User: The target is an Hpt domain-containing protein from Rhodobacterales: MIDWDRVTRLRDDVGEDAFAEVKDMFVVETERVLSQFAAGGSGQWEEDFHSLKSSALNMGFEEVARLCQDAELRARTGAAGPADAAAVTASFKASMAAFEQGLAP

The starting binder is a nanobody, numbered sequentially along its chain: QVQLVETGGGLVQPGGSLRLSCTASGYTFDYSIENWVRQAPGKGLEWLSGIRLANGNTYYVDSVKGRFTISRDNAKNTLYLQMNSLQPDDTAVYFCAREFEFLGRIVKTYWGQGTQVTVSS

Predicted complex (target, then binder):
């Protein structure tokens, strides 16, 4: 679900203040995209899943990234839709809970 | 922490060439931008060139286009600047800088110590 080695390396690389900023930016942007999915999508499934995959990989959200990669591939053939969006949304919520629990000092 | 080390500077004749290297320690992320910047004696910093790791796109200030080429060896985590047709006004300390960009914002910048390039006859 979470790649804690990547999370640790990101945190060490950028420092605590920048990491907190990056975390907040990731959450805000991801929730914005998920909101668009709930409203029927942006019309750009491939780009949306690609963007989420990239930011999720950087944040160590490896399950979200994997689901986004699968959805991105399906979008290239016109096969992506609400089911992919729902799977990513569910994974993000579960992953976010695990992430916050694991960040405890 | 991230540490950047430049090498390849030195003394060269006008019209000559040098290749600068910058080796980074620490983790490399697709969201990084790596840059070459110089400071001539008594002057401010001048940005020269950058490369975005995510897509490999390169950028140059007009004054060095056609003479300088930025490139990267991802396996060695090393940034290069090939400098051709060097002139005395290229004399400066050359720095590499690594920018951490996330969702369109520069969150942190790391600097190397610099390497001296002197172009003189």

Reply: Every structure and outcome here comes from computational prediction, not from an assay.

User: Gain, loss or no change from the binder changes F100Y, L103F and K108P together?

Reply: A predicted loss, so the starting design stays the baseline. In its CDR3 loop, Phe100 rests against target Leu10, Val14 and Val22, Leu103 meets target Met25 and Glu29, and Lys108 hydrogen-bonds to the target's Val14 backbone. The mutant cannot be placed reliably, and no single change can take the blame.

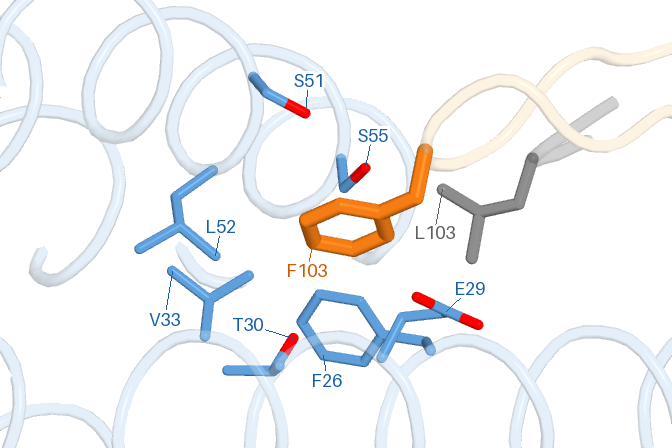
L103F near target Phe26, Glu29 and Ser55, with the old side chain gray, the new one orange and target residues blue. In every panel, a dashed line is a polar contact in that particular model; a bond that most other predictions lack is treated as absent in the text.

User: In which direction does Y27F push predicted binding?

Reply: Nowhere; it stays about level. Tyr27 in CDR1 lies against target Arg9, whereas phenylalanine, lacking the hydroxyl, only grazes target Asp13. The tyrosine's contact seems to matter little, and the baseline stands.

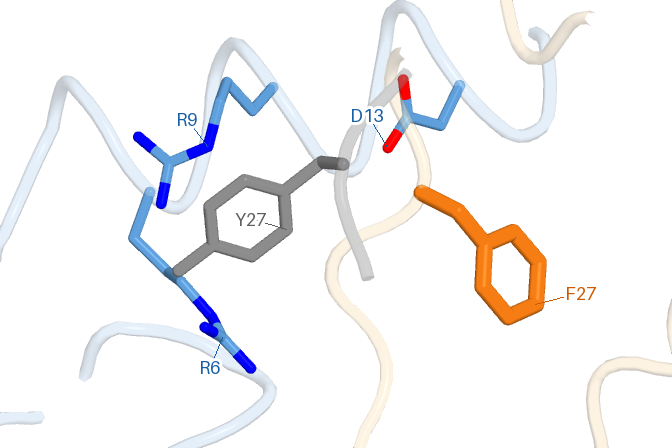
Y27F beside target Arg6, Arg9 and Asp13.

User: Is the L103P mutant expected to hold onto the target as well as before?

Reply: No, it is predicted to hold on far less well, and its position is uncertain. Proline probably cannot match leucine's reach to target Met25 and Glu29, and its ring may distort the CDR3 backbone.

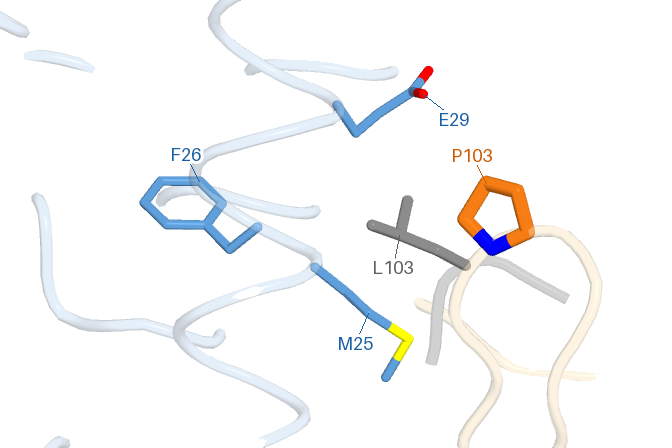
L103P beside target Met25, Phe26 and Glu29.

User: State whether F29L is favourable or unfavourable for predicted binding.

Reply: Neither; it looks neutral and is not kept. Phe29 sits against target Leu10 and Asp13, while the smaller leucine just brushes target Asp13 and Val14. The ring appears dispensable.

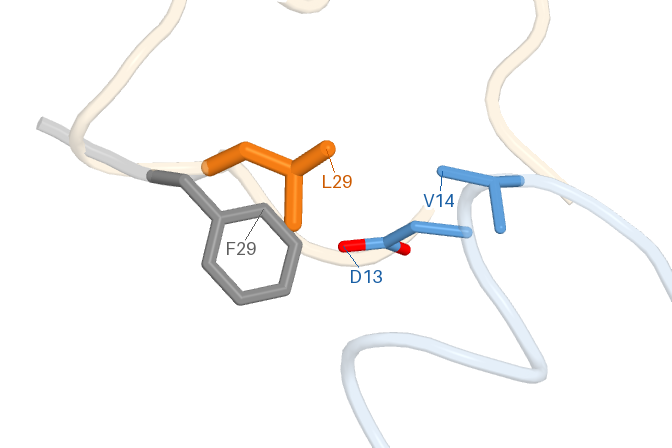
F29L near target Asp13 and Val14, with the old binder laid onto the new pose.

User: How does F102W affect recognition of the target?

Reply: Predicted recognition suffers. Phe102 nestles among target Val22, Met25, Phe26, Ser55 and Met59, a largely hydrophobic patch on helices. Tryptophan may be too bulky for it, though there is no dependable pose to confirm that.

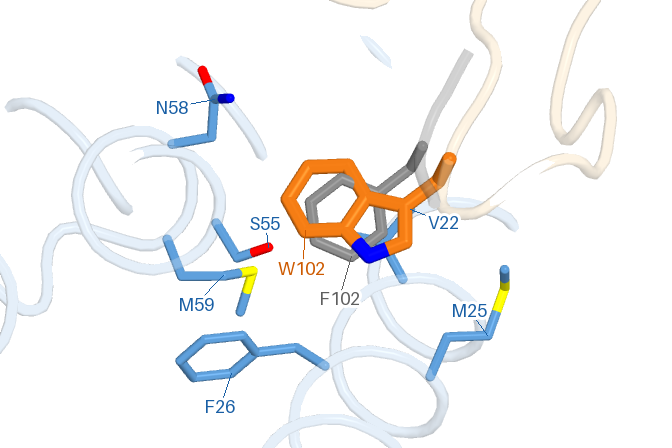
F102W among target Val22, Met25, Phe26 and Met59.

User: Is the R105G mutant predicted to bind worse than the baseline?

Reply: Yes, it is worse. Arg105 forms a salt bridge with target Glu21 and leans on target Met25. Glycine keeps neither contact and may loosen the loop. The binder's Tyr31 also parts from target Asn58.

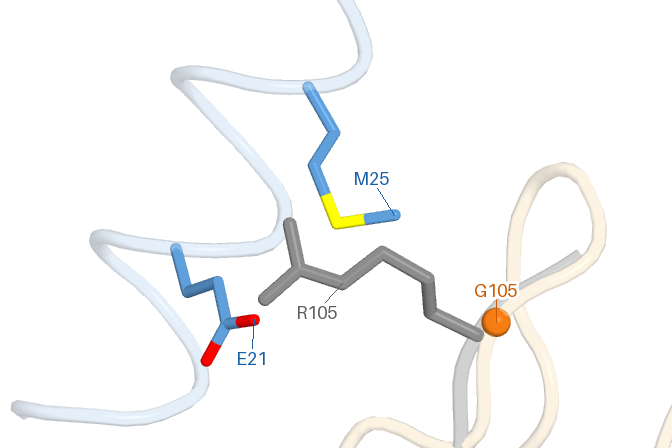
R105G beside target Glu21 and Met25.

User: Gain, loss or no change from K108W?

Reply: A predicted loss. Lys108 hydrogen-bonds to the backbone of target Val14, and a large, rigid ring may fit poorly where flexible lysine sits. The mutant's own contacts are too uncertain to read.

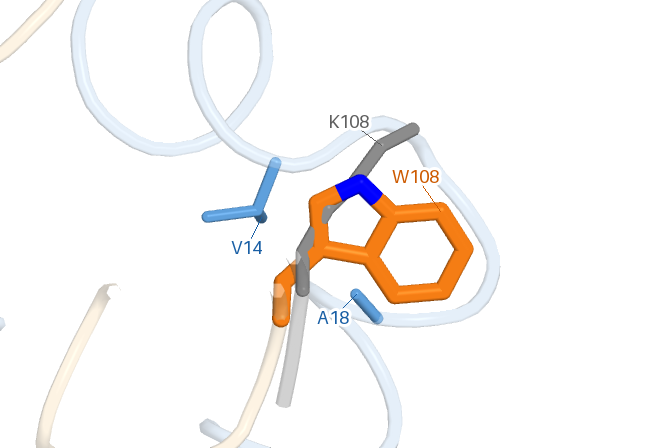
K108W beside target Val14 and Ala18.

User: In which direction do Y27F, F29I and Y110N together push binding?

Reply: Predicted binding stays roughly put, as does the baseline. Phe27 still meets target Arg9, but Ile29 makes no lasting contact, and Asn110 only skims target Asp13, whose backbone Tyr110 hydrogen-bonds to. Binder Val107 leaves target Ala18, while binder Asp30 gains a salt bridge with target Arg6 that may offset the losses.

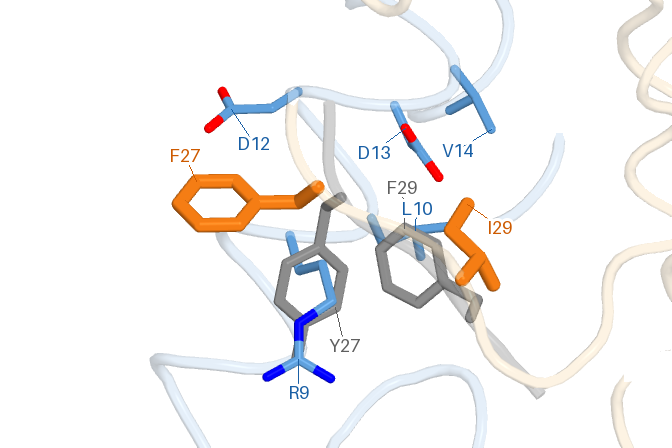
Y27F and F29I near target Arg9, Leu10 and Asp13, with the old binder laid onto the new pose.

User: With R98H, F102S and L103F, does the binder still hold on as well?

Reply: No, its predicted hold is much weaker, with no trustworthy pose. Mostly neutral histidine is unlikely to replace Arg98's salt bridge to target Asp13, and serine offers the hydrophobic patch little. Neither effect can be separated from that of L103F.

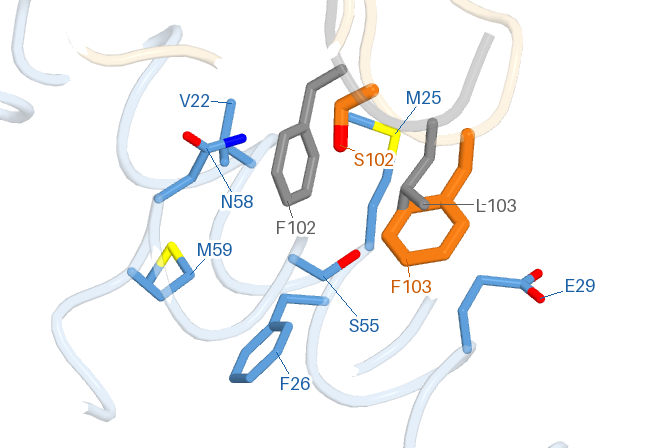
L103F and F102S near target Met25, Phe26, Glu29 and Met59.

User: What do Y27E, Y31I and F100Y do to recognition?

Reply: Predicted recognition improves, and this mutant becomes the baseline. Glu27 turns simple contact with target Arg9 into a salt bridge. Ile31 keeps target Asn58 and adds target Leu10. Tyr100 gives up target Leu10 and Val22 but stays on target Val14 and hydrogen-bonds to target Asp13.

Elsewhere, binder Asp30 pairs with target Arg6, while binder Phe29 and Val107 lose target Asp13 and Ala18, respectively. Better charge matching plausibly helps, but this mutant cannot show which change is responsible.

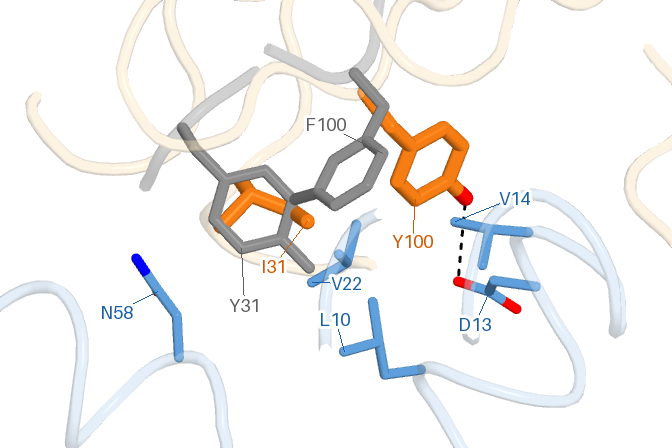
F100Y and Y31I near target Leu10, Asp13, Val14 and Asn58.

User: Is S32A favourable or unfavourable?

Reply: Favourable in the prediction, so it joins the baseline. Neither serine nor alanine at this CDR1 position touches the target consistently, so the contacts do not explain the gain.

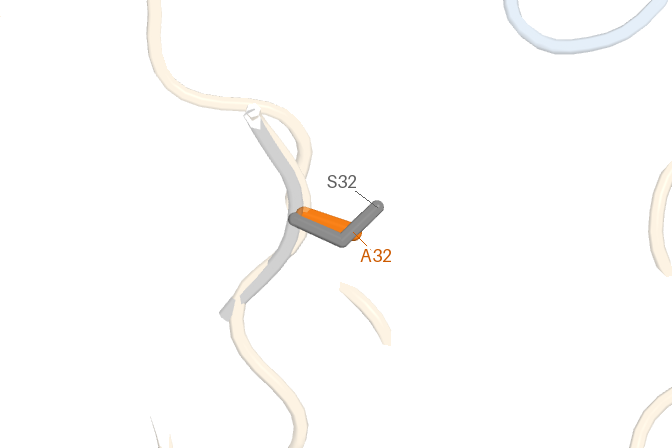
S32A, with no target residue close enough to draw.

User: Is the F102I mutant worse at binding than the baseline?

Reply: Yes, it is predicted to be far worse. Isoleucine keeps target Val22 and picks up Leu10, but lets go of target Met25, Phe26, Ser55, Asn58 and Met59. Binder Leu103 trades target Glu29 for Phe26 and Ser55. Hydrophobicity apparently falls short without the ring's reach.

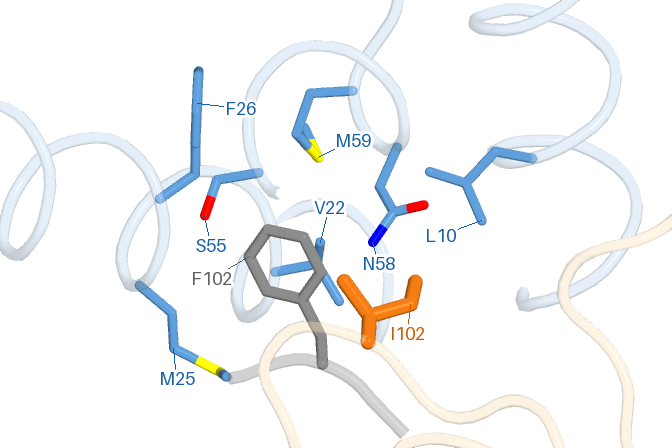
F102I among target Leu10, Val22, Phe26 and Met59.

User: Gain, loss or no change from I31Y?

Reply: A large predicted loss. Both side chains meet target Leu10 and Asn58, so the contacts offer no explanation. This reversal does isolate position 31, suggesting that isoleucine contributes to the earlier combined gain.

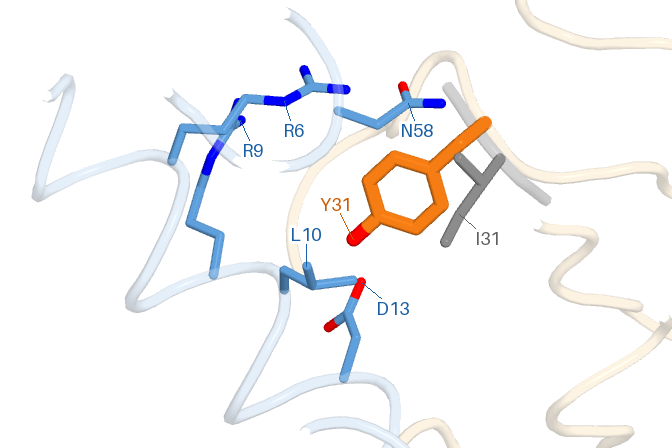
I31Y near target Arg6, Leu10 and Asn58.

User: In which direction does T28V push binding?

Reply: Upward in the prediction, giving a new baseline. Thr28 hardly reaches target Arg9, whereas Val28 settles against target Arg9 and Asp13 and hydrogen-bonds to the latter through its backbone. Replacing a hydroxyl with a methyl seems to reseat CDR1: binder Phe29 leaves target Arg6, Arg9 and Leu10, and binder Asp30 gains a hydrogen bond to target Asn58. Binder Val2 and Lys108 also pick up target Asp13 and Ala18, respectively.

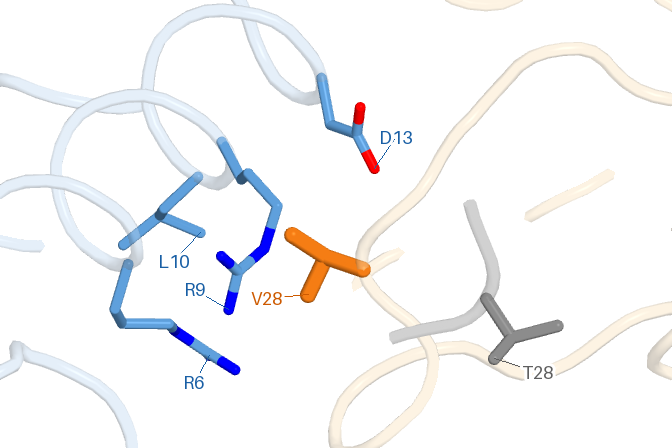
T28V near target Arg9 and Asp13, with the old binder laid onto the new pose.

User: Does the F102H mutant hold onto the target as well as before?

Reply: No, its modelled hold is far weaker. Histidine hydrogen-bonds to target Ser55 and Asn58 but loses target Phe26 and Met59, and binder Asp30 and Ile31 lose their links to that asparagine. Polar bonds seem a poor exchange for burying a nonpolar ring.

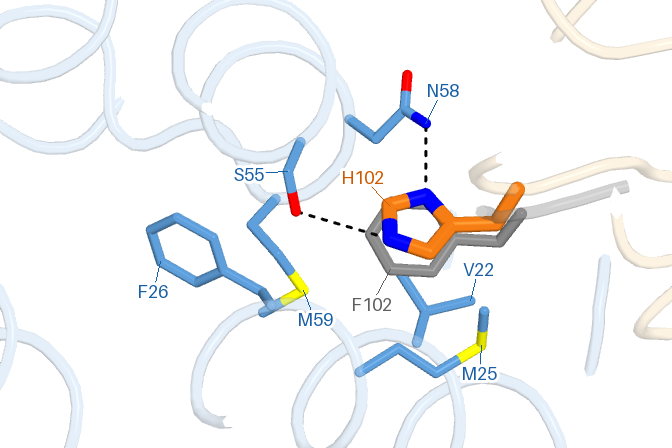
F102H among target Phe26, Ser55, Asn58 and Met59.

User: State whether L103F alone is favourable or unfavourable.

Reply: Strongly unfavourable, as computed. Phenylalanine retains target Met25 and Glu29 and extends to target Phe26 and Ser55. Binder Val28 gains target Leu10, but binder Asp30 loses its bond to target Asn58. The added ring may crowd the patch that Phe102 already occupies.

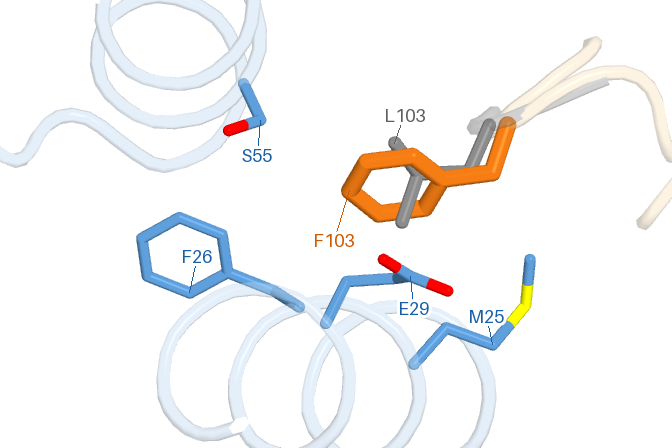
L103F beside target Met25, Phe26, Glu29 and Ser55.

User: What is the effect of I31Q on recognition?

Reply: Predicted recognition suffers greatly. Glutamine still touches target Asn58, but binder Glu27 and Val28 lose their backbone hydrogen bonds to target Asp13, and Val28 leaves target Arg9. Binder Phe29 returns to target Arg6, Arg9 and Leu10. Isoleucine may help hold CDR1 in place.

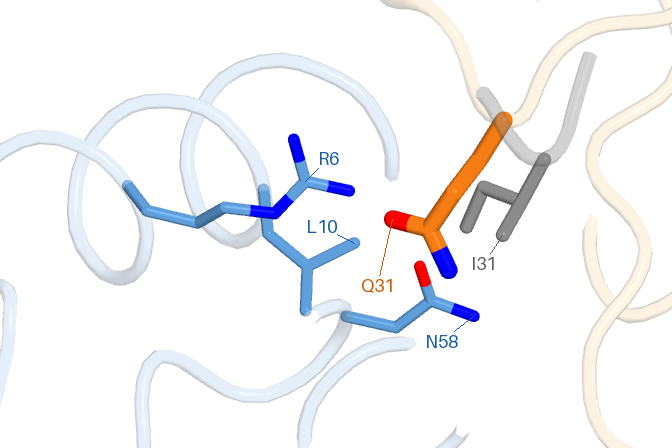
I31Q near target Arg6, Leu10 and Asn58.

User: Is the mutant with F102W, V107E and Y110H worse than the baseline?

Reply: Yes, far worse by prediction, with no reliable placement. Glutamate puts a charge where Val107 meets target Val22, and histidine may not reach the target's Asp13 backbone as Tyr110 does. F102W alone hurts the starting design, but its share here is unknown.

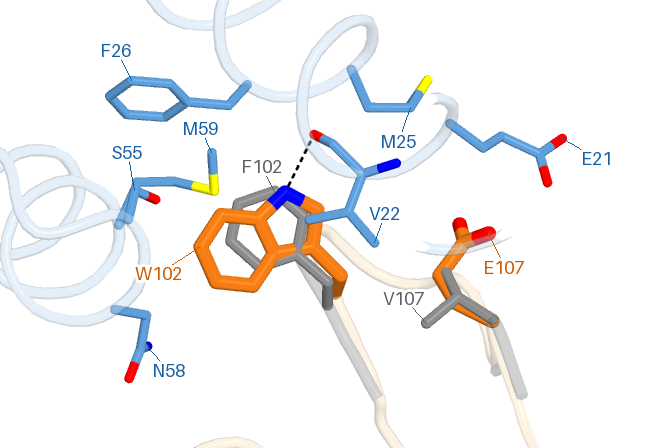
F102W and V107E near target Glu21, Val22, Met25 and Phe26.

User: Gain, loss or no change from I31F?

Reply: A large computed loss. Phenylalanine keeps target Asn58 and adds target Leu10, and binder Val107 gains target Glu21. However, binder Asp30 loses its bond to target Asn58, and binder Lys108 and Tyr110 no longer press against target Val14 and Asp13, respectively. Given tyrosine and glutamine too, position 31 seems to prefer a compact, branched, nonpolar side chain.

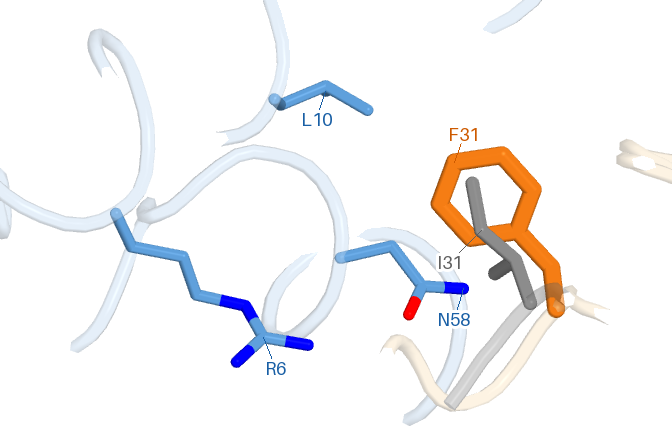
I31F near target Arg6, Leu10 and Asn58.

User: Which design is best overall?

Reply: The baseline carrying Y27E, T28V, Y31I, S32A and F100Y has a confidently modelled interface and is predicted to bind far better than the start: QVQLVETGGGLVQPGGSLRLSCTASGEVFDIAIENWVRQAPGKGLEWLSGIRLANGNTYYVDSVKGRFTISRDNAKNTLYLQMNSLQPDDTAVYFCAREYEFLGRIVKTYWGQGTQVTVSS

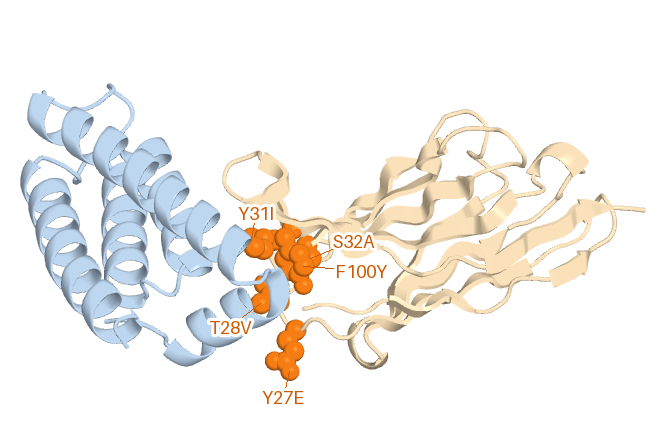
The final complex, with the target pale blue, the binder pale orange and side chains that differ from the start as orange spheres.

User: What does this target want from a binder?

Reply: In CDR3, the predictions favour Phe102 in the hydrophobic patch around target Val22, Met25, Phe26 and Met59, with Leu103 alongside and a positive Arg105 facing target Glu21. Binder Tyr100, Lys108 and Tyr110 engage the stretch at target Asp13 and Val14, though neither tyrosine is tested alone.

In CDR1, they favour compact nonpolar residues: Val28, Ile31 and Ala32. Acidic Glu27 and Asp30 plausibly suit target Arg9 and Arg6, while position 29 looks tolerant in the starting design.

They disfavour larger, polar or aliphatic replacements for Phe102, proline or phenylalanine at 103, glycine at 105, tryptophan at 108, and aromatic rings or glutamine at 31. Fit appears to matter more than how much of the target a side chain touches.